A nanobody against a phage regulatory CII family protein from Mailhella

The binder covers a mostly helical surface, where leucines, methionines and a tyrosine lie among charged side chains, bordered by the basic start of the chain. The target is a phage regulatory CII family protein from Mailhella, possibly just one domain of it. All structures and effects on binding here are a prediction model's estimates, with nothing measured.

Target sequence: MKRRTEAMLFHDFSMLVQDVVVSAPCGVQMLARRVGKTYPTLMREVNPYDKGAKLGADTLLNIMLVSRDVRPLEYMAQLMGLRLERMPGKEEGE

Starting nanobody, numbered sequentially rather than by an antibody scheme: QVQLVESGGGLVQPGRSLRLSCAASGYTLSDGITAWYRQAPGKQRELVASIFTDGFTNYADSVKGRFTISRDNGKNTVYLQMNSLKPEDTAVYYCNVIAYDYWGQGTQVTVSS

Folding the sequences together gives this model.
């Protein structure tokens, strides 16, 4: 069985971020505005099949802050051999 | 030291269901992200579904609404419930813990009319 390639990791990460964007509680149109992007631009940047658009680290951070969905952060941590823990007394969205 | 064993594959007709299991030893699955991947002959391996430590899930577009990933912490096992199977779902299915790039032999799922 082949090990994970860099291309596979980027594709899987983009697919995850796309799901975060389309599942955002505020809706994808509002999310795009709040991260400073047009809807078409954001959708290109998180499309796992778009070879020309790149997702910037600042946009990724804002996607997580606005959506309050930290799955991309957990994925990155796990790839680095780390795990996330919720800080005591801190609940997301409260 | 980490061992993941996939089971539950088989030959089924389109429209039928299968449930795959991924039993782990040497690692507590609730500590990380477990994912199901699949690979059809001549194709690249693709992510099908994943389950995060807090229970959030992620699905490939091609399986949304048909497949459900779940975890039983008491049995240290992750499942993939596959409903409304299509010939396009034919593949070897692998489970994987994202923190470890270690793969078993997988379980074959064949959907043929």
């Amino acid at each position: 069985m082949k090990r994970r390639t860099e291309a596979m990791l980027f594709h899987d990460f983009s697919m995850l971020v796309q799901d975060v964007v389309v599942s955002a509680p505020c809706g994808v149109q509002m999310l795009a505005r709040r991260v400073g992007k047009t809807y078409p631009t954001l959708m290109r940047e998180v499309n796992p099949y778009d070879k020309g658009a790149k997702l910037g680290a600042d946009t990724l951070l804002n996607i997580m802050l606005v959506s309050r969905d930290v799955r991309p952060l957990e994925y990155m941590a796990q790839l680095m051999g780390l795990r996330l823990e919720r800080m005591p007394g801190k609940e997301e969205g409260e | 030291q980490v061992q993941l064993v996939e089971s539950g594959g088989g030959l089924v007709q389109p429209g039928r269901s299968l449930r795959l299991s991924c039993a782990a030893s040497g690692y507590t699955l609730s500590d990380g992200i477990t994912a199901w991947y699949r690979q059809a002959p001549g194709k690249q391996r693709e992510l099908v579904a994943s389950i995060f430590t807090d229970g959030f899930t992620n699905y490939a577009d091609s399986v949304k609404g048909r497949f459900t990933i779940s975890r039983d912490n008491g049995k240290n096992t992750v499942y993939l419930q596959m409903n409304s199977l299509k010939p396009e779902d034919t593949a070897v299915y692998y489970c994987n813990v994202i923190a470890y790039d270690y793969w078993g032999q997988g379980t074959q799922v064949t959907v043929s009319s």

The nanobody's CDR1 and CDR2 loops meet the target's E74, with CDR2 also reaching L16 and R71. CDR3 lies against the target's R4, Y75, Q78 and L79, and the framework reaches D12, M15 and D19. Each candidate changes the binder and is compared with the baseline, the best design so far.

A99→L appears strongly detrimental to predicted binding. This CDR3 alanine only grazes the target's Q78, and with leucine the model cannot place the binder reliably. There may be too little room for a larger side chain.

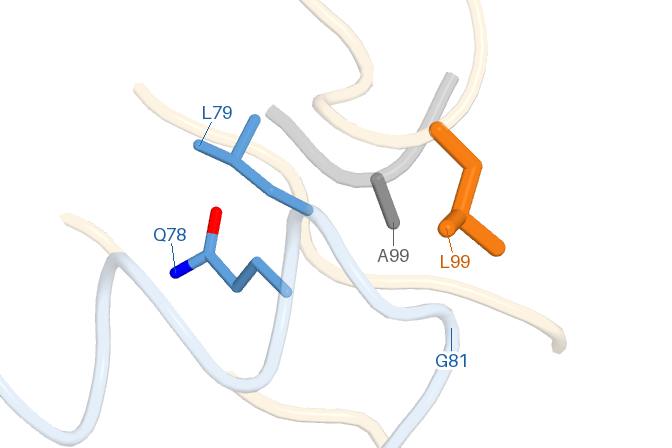
A99→L near the target's Q78, L79 and G81, with the old side chain gray, the new one orange and target residues blue. In every panel, a dashed line is a polar contact in that particular model; only those that persist from model to model count as bonds in the text.

Here is the call for F52→Y + A99→G: predicted binding is far down. F52, in CDR2, rests on the target's L16, R71 and E74. The candidate adds a hydroxyl there and loosens the CDR3 backbone, but yields no dependable complex, and either change could be responsible.

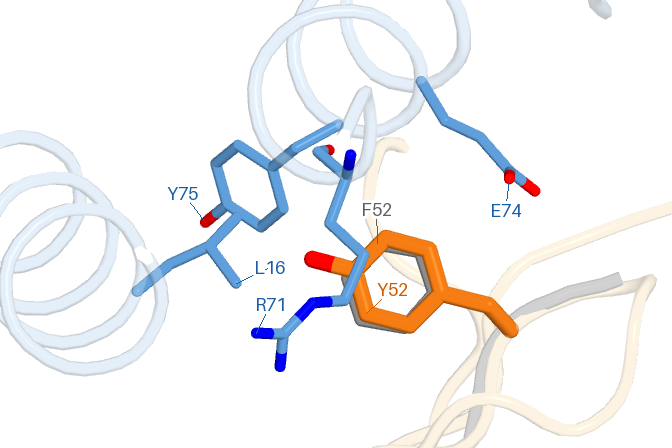
F52→Y overlaid on the baseline pose, with the target's L16, R71, E74 and Y75.

Consider D31→F + A99→P, which greatly worsens modelled binding. Phenylalanine cannot keep the salt bridge from CDR1's D31 to the target's R83, while proline constrains CDR3. No reliable pose emerges. Every replacement of A99 has fared badly, though only leucine is tested alone.

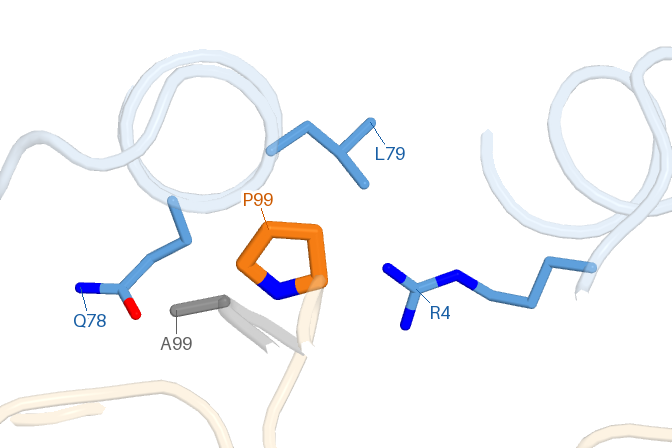
A99→P overlaid on the baseline pose, with the target's R4, Q78 and L79.

The predicted binding call for N96→H is a gain. At the base of CDR3, histidine keeps asparagine's hydrogen bond to the target's R4. In the framework, R45 now packs against the target's K2, and W103 against M8, so the benefit may come from better seating of this edge. H96 joins the baseline.

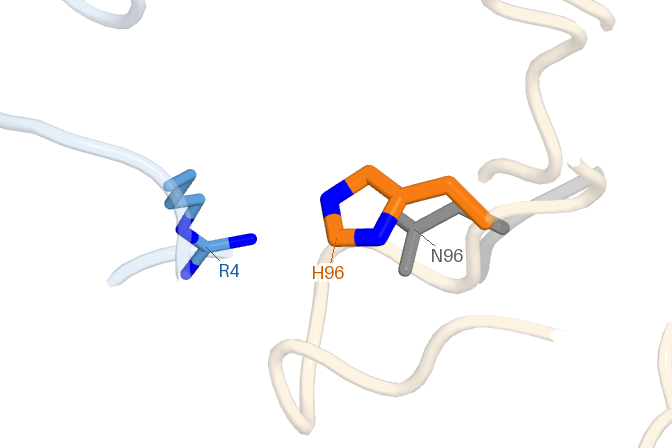
N96→H beside the target's R4.

N58→K is expected to weaken binding severely. The CDR2 asparagine lies against the target's L16, whereas the lysine variant finds no convincing placement. A long, charged side chain may fit poorly beside that leucine.

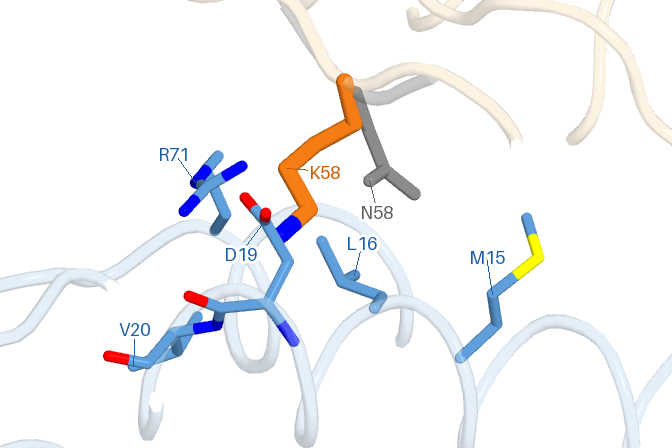
N58→K overlaid on the baseline pose, with the target's M15, L16, D19, V20 and R71.

I33→F + T57→I appears highly detrimental to computed binding. I33, in CDR1, nestles against the target's E74, Y75 and Q78, while T57, in CDR2, makes a backbone hydrogen bond to R71. The candidate's pose is uncertain. Crowding by the ring is plausible, but the changes cannot be separated.

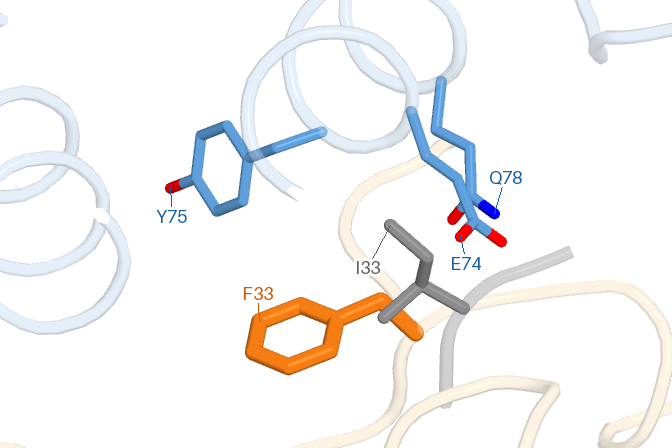
I33→F beside the target's E74, Y75 and Q78.

For F52→L + N58→Y, the call is that predicted binding is sharply down. Both original residues touch the target's L16, and the candidate shrinks one while enlarging the other. With no trustworthy pose, their separate effects are unknown.

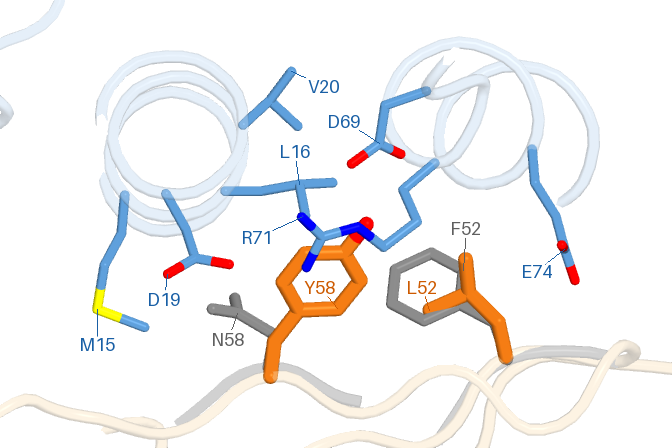
F52→L + N58→Y overlaid on the baseline pose, with target residues including L16, R71 and E74.

Consider I33→Y + H96→W, which worsens modelled binding by a wide margin. Large aromatics replace both the isoleucine against the target's E74, Y75 and Q78 and the histidine bonded to R4. The model settles on no firm arrangement, perhaps because of the combined bulk.

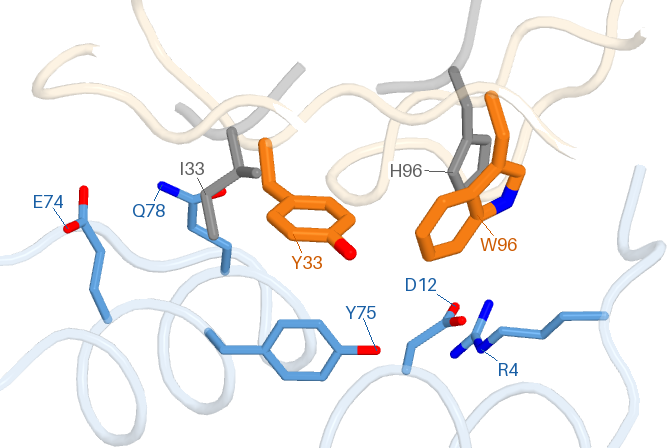
I33→Y + H96→W with the target's R4, D12, E74, Y75 and Q78.

The computed binding call for F52→S is a large loss. Small, polar serine cannot supply the broad face that phenylalanine lays across the target's L16, R71 and E74, and the pose becomes unreliable. This single change suggests that the ring matters.

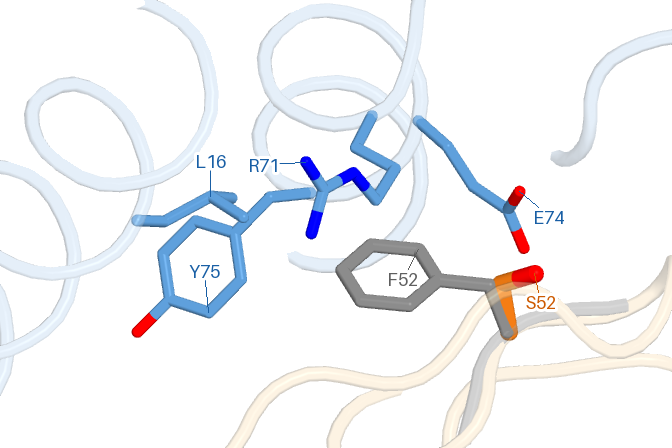
F52→S overlaid on the baseline pose, with the target's L16, R71, E74 and Y75.

I33→Y + D54→W is expected to weaken binding. Tyrosine keeps the contact with the target's Y75 and a backbone hydrogen bond to Q78, but gives up isoleucine's packing on E74 and Q78. In CDR2, tryptophan replaces an aspartate near the target's acidic E74 and E92, and reaches V70, L84 and E85. The binder's T53 also stops packing against E74, and D101 loses its salt bridge to R4. The new contacts apparently do not repay these losses.

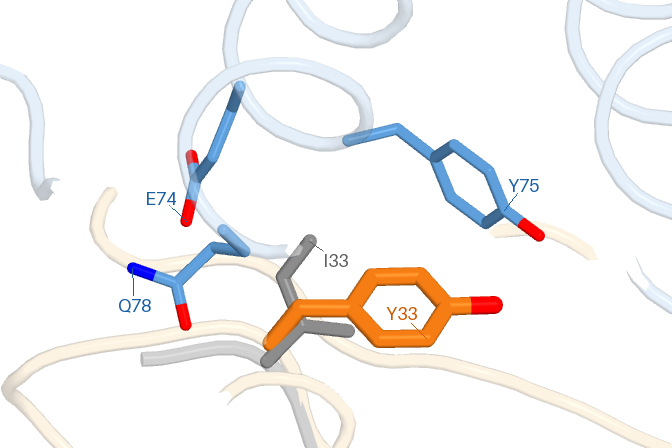
I33→Y beside the target's E74, Y75 and Q78.

F52→G appears detrimental to predicted binding. The ring's contacts with the target's L16, R71 and E74 vanish, and the binder adopts a different pose in which glycine just brushes D19. The ring probably helps set the orientation, though the contacts do not explain why glycine costs less than serine.

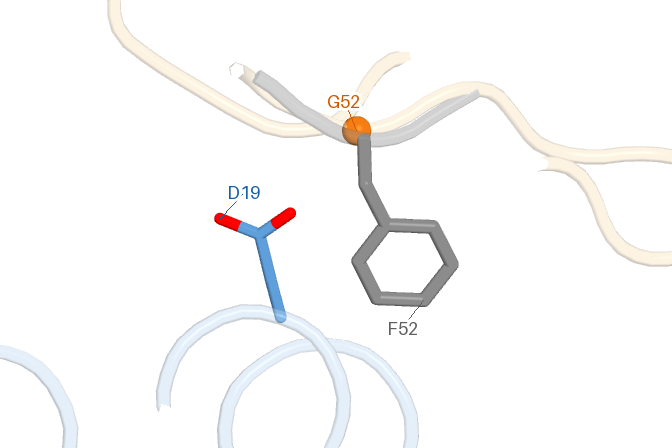
F52→G near the target's D19, with the baseline binder overlaid on the candidate's pose.

Here is the call for D54→T: predicted binding is up. Aspartate puts a negative charge near the target's E74 and E92, while neutral threonine only skims E74. The binder's D101 also gains a hydrogen bond to the backbone of R4. Relief of charge repulsion is a likely explanation, and T54 is carried forward.

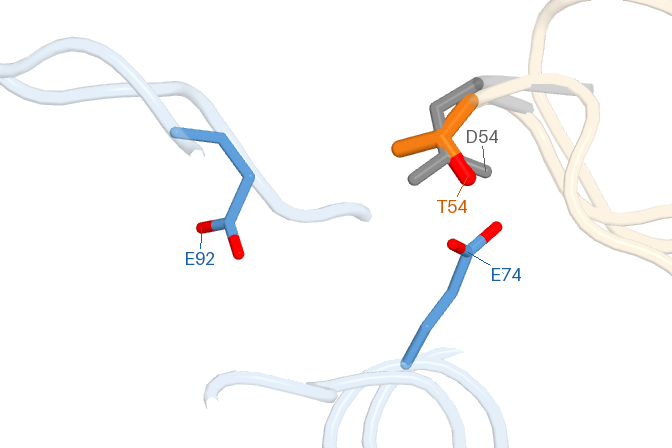
D54→T with the target's E74 and E92.

Consider N58→L, which markedly worsens modelled binding. Leucine might seem a natural partner for the target's L16, yet swapping out the asparagine there leaves no credible pose. Since lysine also fares badly, charge alone cannot be the problem, and asparagine's compact, polar shape may be what fits.

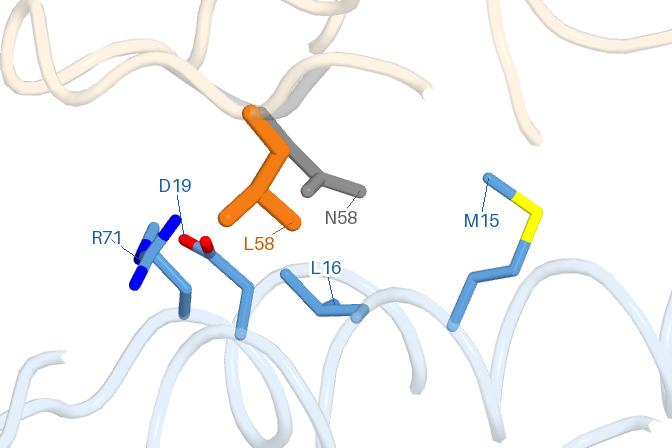
N58→L overlaid on the baseline pose, with the target's M15, L16, D19 and R71.

The predicted binding call for Y59→F is essentially no change. Either ring at this CDR2 position makes only glancing contact with the target's M15, so the hydroxyl seems to contribute little. The baseline keeps Y59.

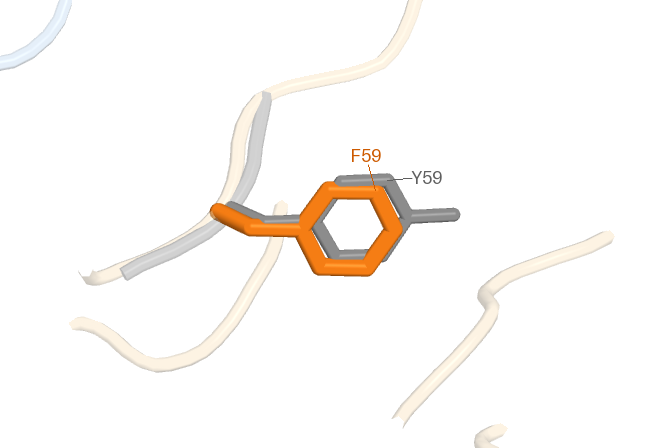
Y59→F, with no target residue close enough to be drawn.

I33→A is expected to weaken binding greatly. Isoleucine's contacts with the target's E74, Y75 and Q78 disappear, and the pose shifts, leaving alanine faintly touching D19. The binder's D31 loses its backbone hydrogen bond to Q78, and R45 and W103 lose contacts with K2. Such distant losses suggest that I33 steadies the whole interface.

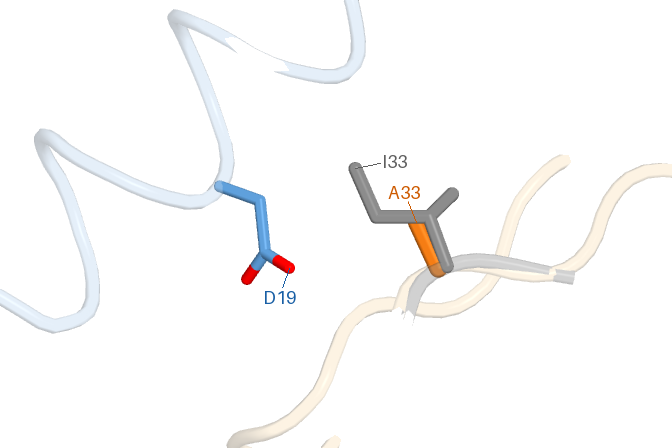
I33→A near the target's D19, with the baseline binder overlaid on the candidate's pose.

F56→S + I98→L appears beneficial to predicted binding. In CDR2, serine still touches the target's R71, as phenylalanine did. In CDR3, leucine keeps isoleucine's packing against Y75 and L79 and its backbone hydrogen bond to R4, while the binder's H96 loses its own bond to R4. These contacts do not explain the gain, and neither change can be credited alone. Both enter the baseline.

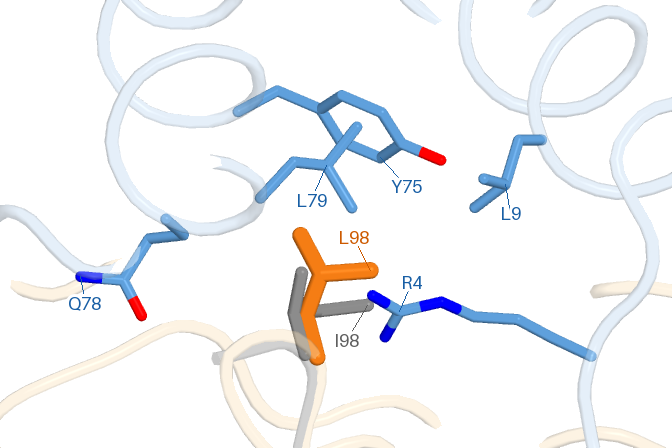
I98→L with the target's R4, L9, Y75, Q78 and L79.

For T57→Y, the call is that predicted binding is about flat. The hydrogen bond to the target's R71 uses the binder's backbone and survives the swap. The binder's R45 picks up a contact with the target's M1, to no evident benefit, and T57 stays.

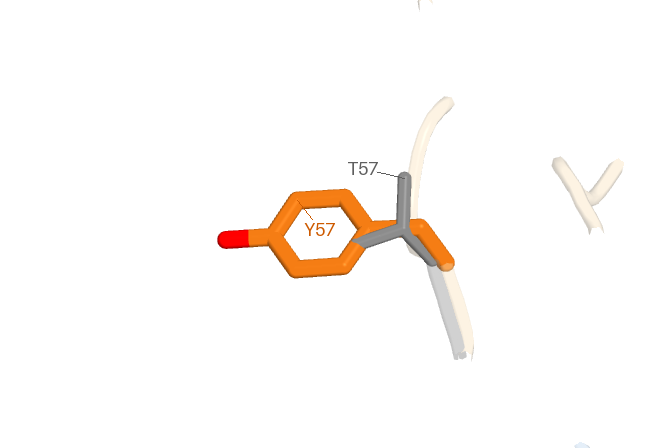
T57→Y, with no target residue near enough to be drawn.

Consider D101→S, which worsens modelled binding. This CDR3 aspartate lies against the target's R4 and hydrogen bonds to its backbone, whereas serine hardly reaches it. The binder's H96 regains its bond to R4, but D31 loses its backbone bond to Q78. An acidic group probably suits this basic stretch better.

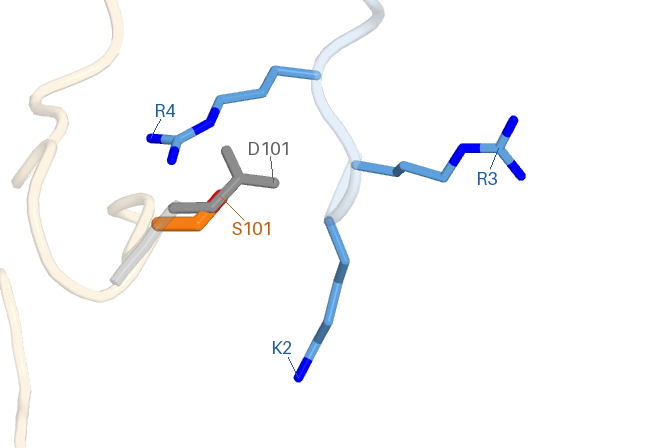
D101→S beside the target's K2, R3 and R4.

The computed binding call for D31→G is little or no change. The salt bridge to the target's R83 goes, as do the backbone hydrogen bonds from D31 and I33 to Q78, while the binder's W103 gains contact with R4. The lost bonds are either dispensable or offset, and the baseline keeps D31.

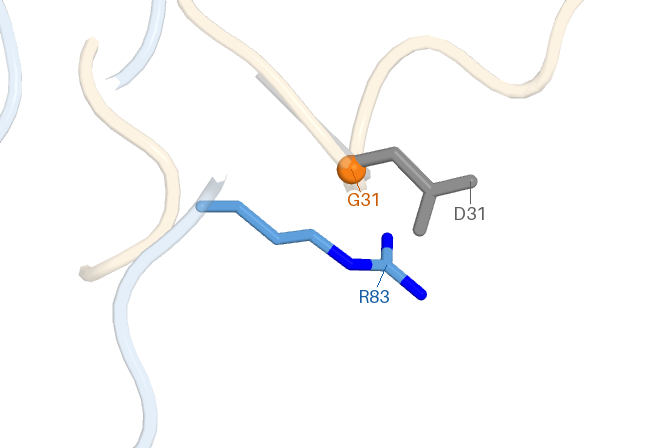
D31→G beside the target's R83.

The best design carries D54→T + F56→S + N96→H + I98→L. It is predicted to bind far better than the starting nanobody, and its interface is modelled with confidence.

Final sequence: QVQLVESGGGLVQPGRSLRLSCAASGYTLSDGITAWYRQAPGKQRELVASIFTTGSTNYADSVKGRFTISRDNGKNTVYLQMNSLKPEDTAVYYCHVLAYDYWGQGTQVTVSS

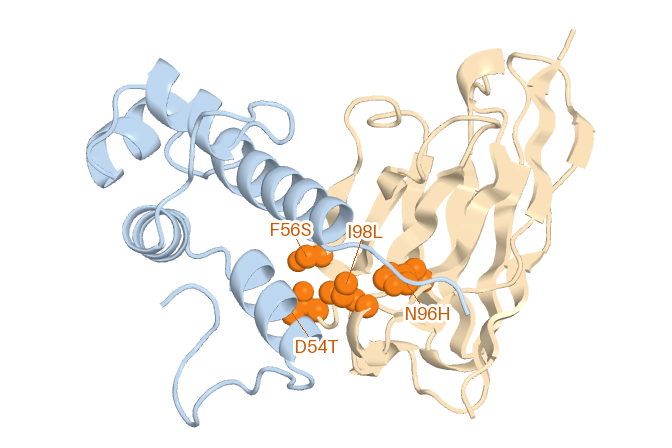
The final complex, with the target pale blue, the binder pale orange and side chains that differ from the start as orange spheres.

On the target's helices, the predictions favor a binder with phenylalanine at 52 across L16, R71 and E74, and a medium, branched hydrophobe at 33 against E74, Y75 and Q78. They also favor compact asparagine at 58 beside L16 and alanine at 99 beside Q78. Leucine at 98, against the target's Y75 and L79, is supported only together with serine at 56.

At the charged margins, they favor aspartate at binder position 101 by the target's R4, histidine at 96 nearby, and a small neutral residue such as threonine at 54 near E74. Binder positions 31, 57 and 59 each tolerate the one substitution tested alone. The predictions argue against shrinking 33 or 52, putting lysine or leucine at 58, enlarging 99, removing the acid at 101, or placing one at 54. Aromatics at 33 also look unfavorable, though they are only tested alongside other changes.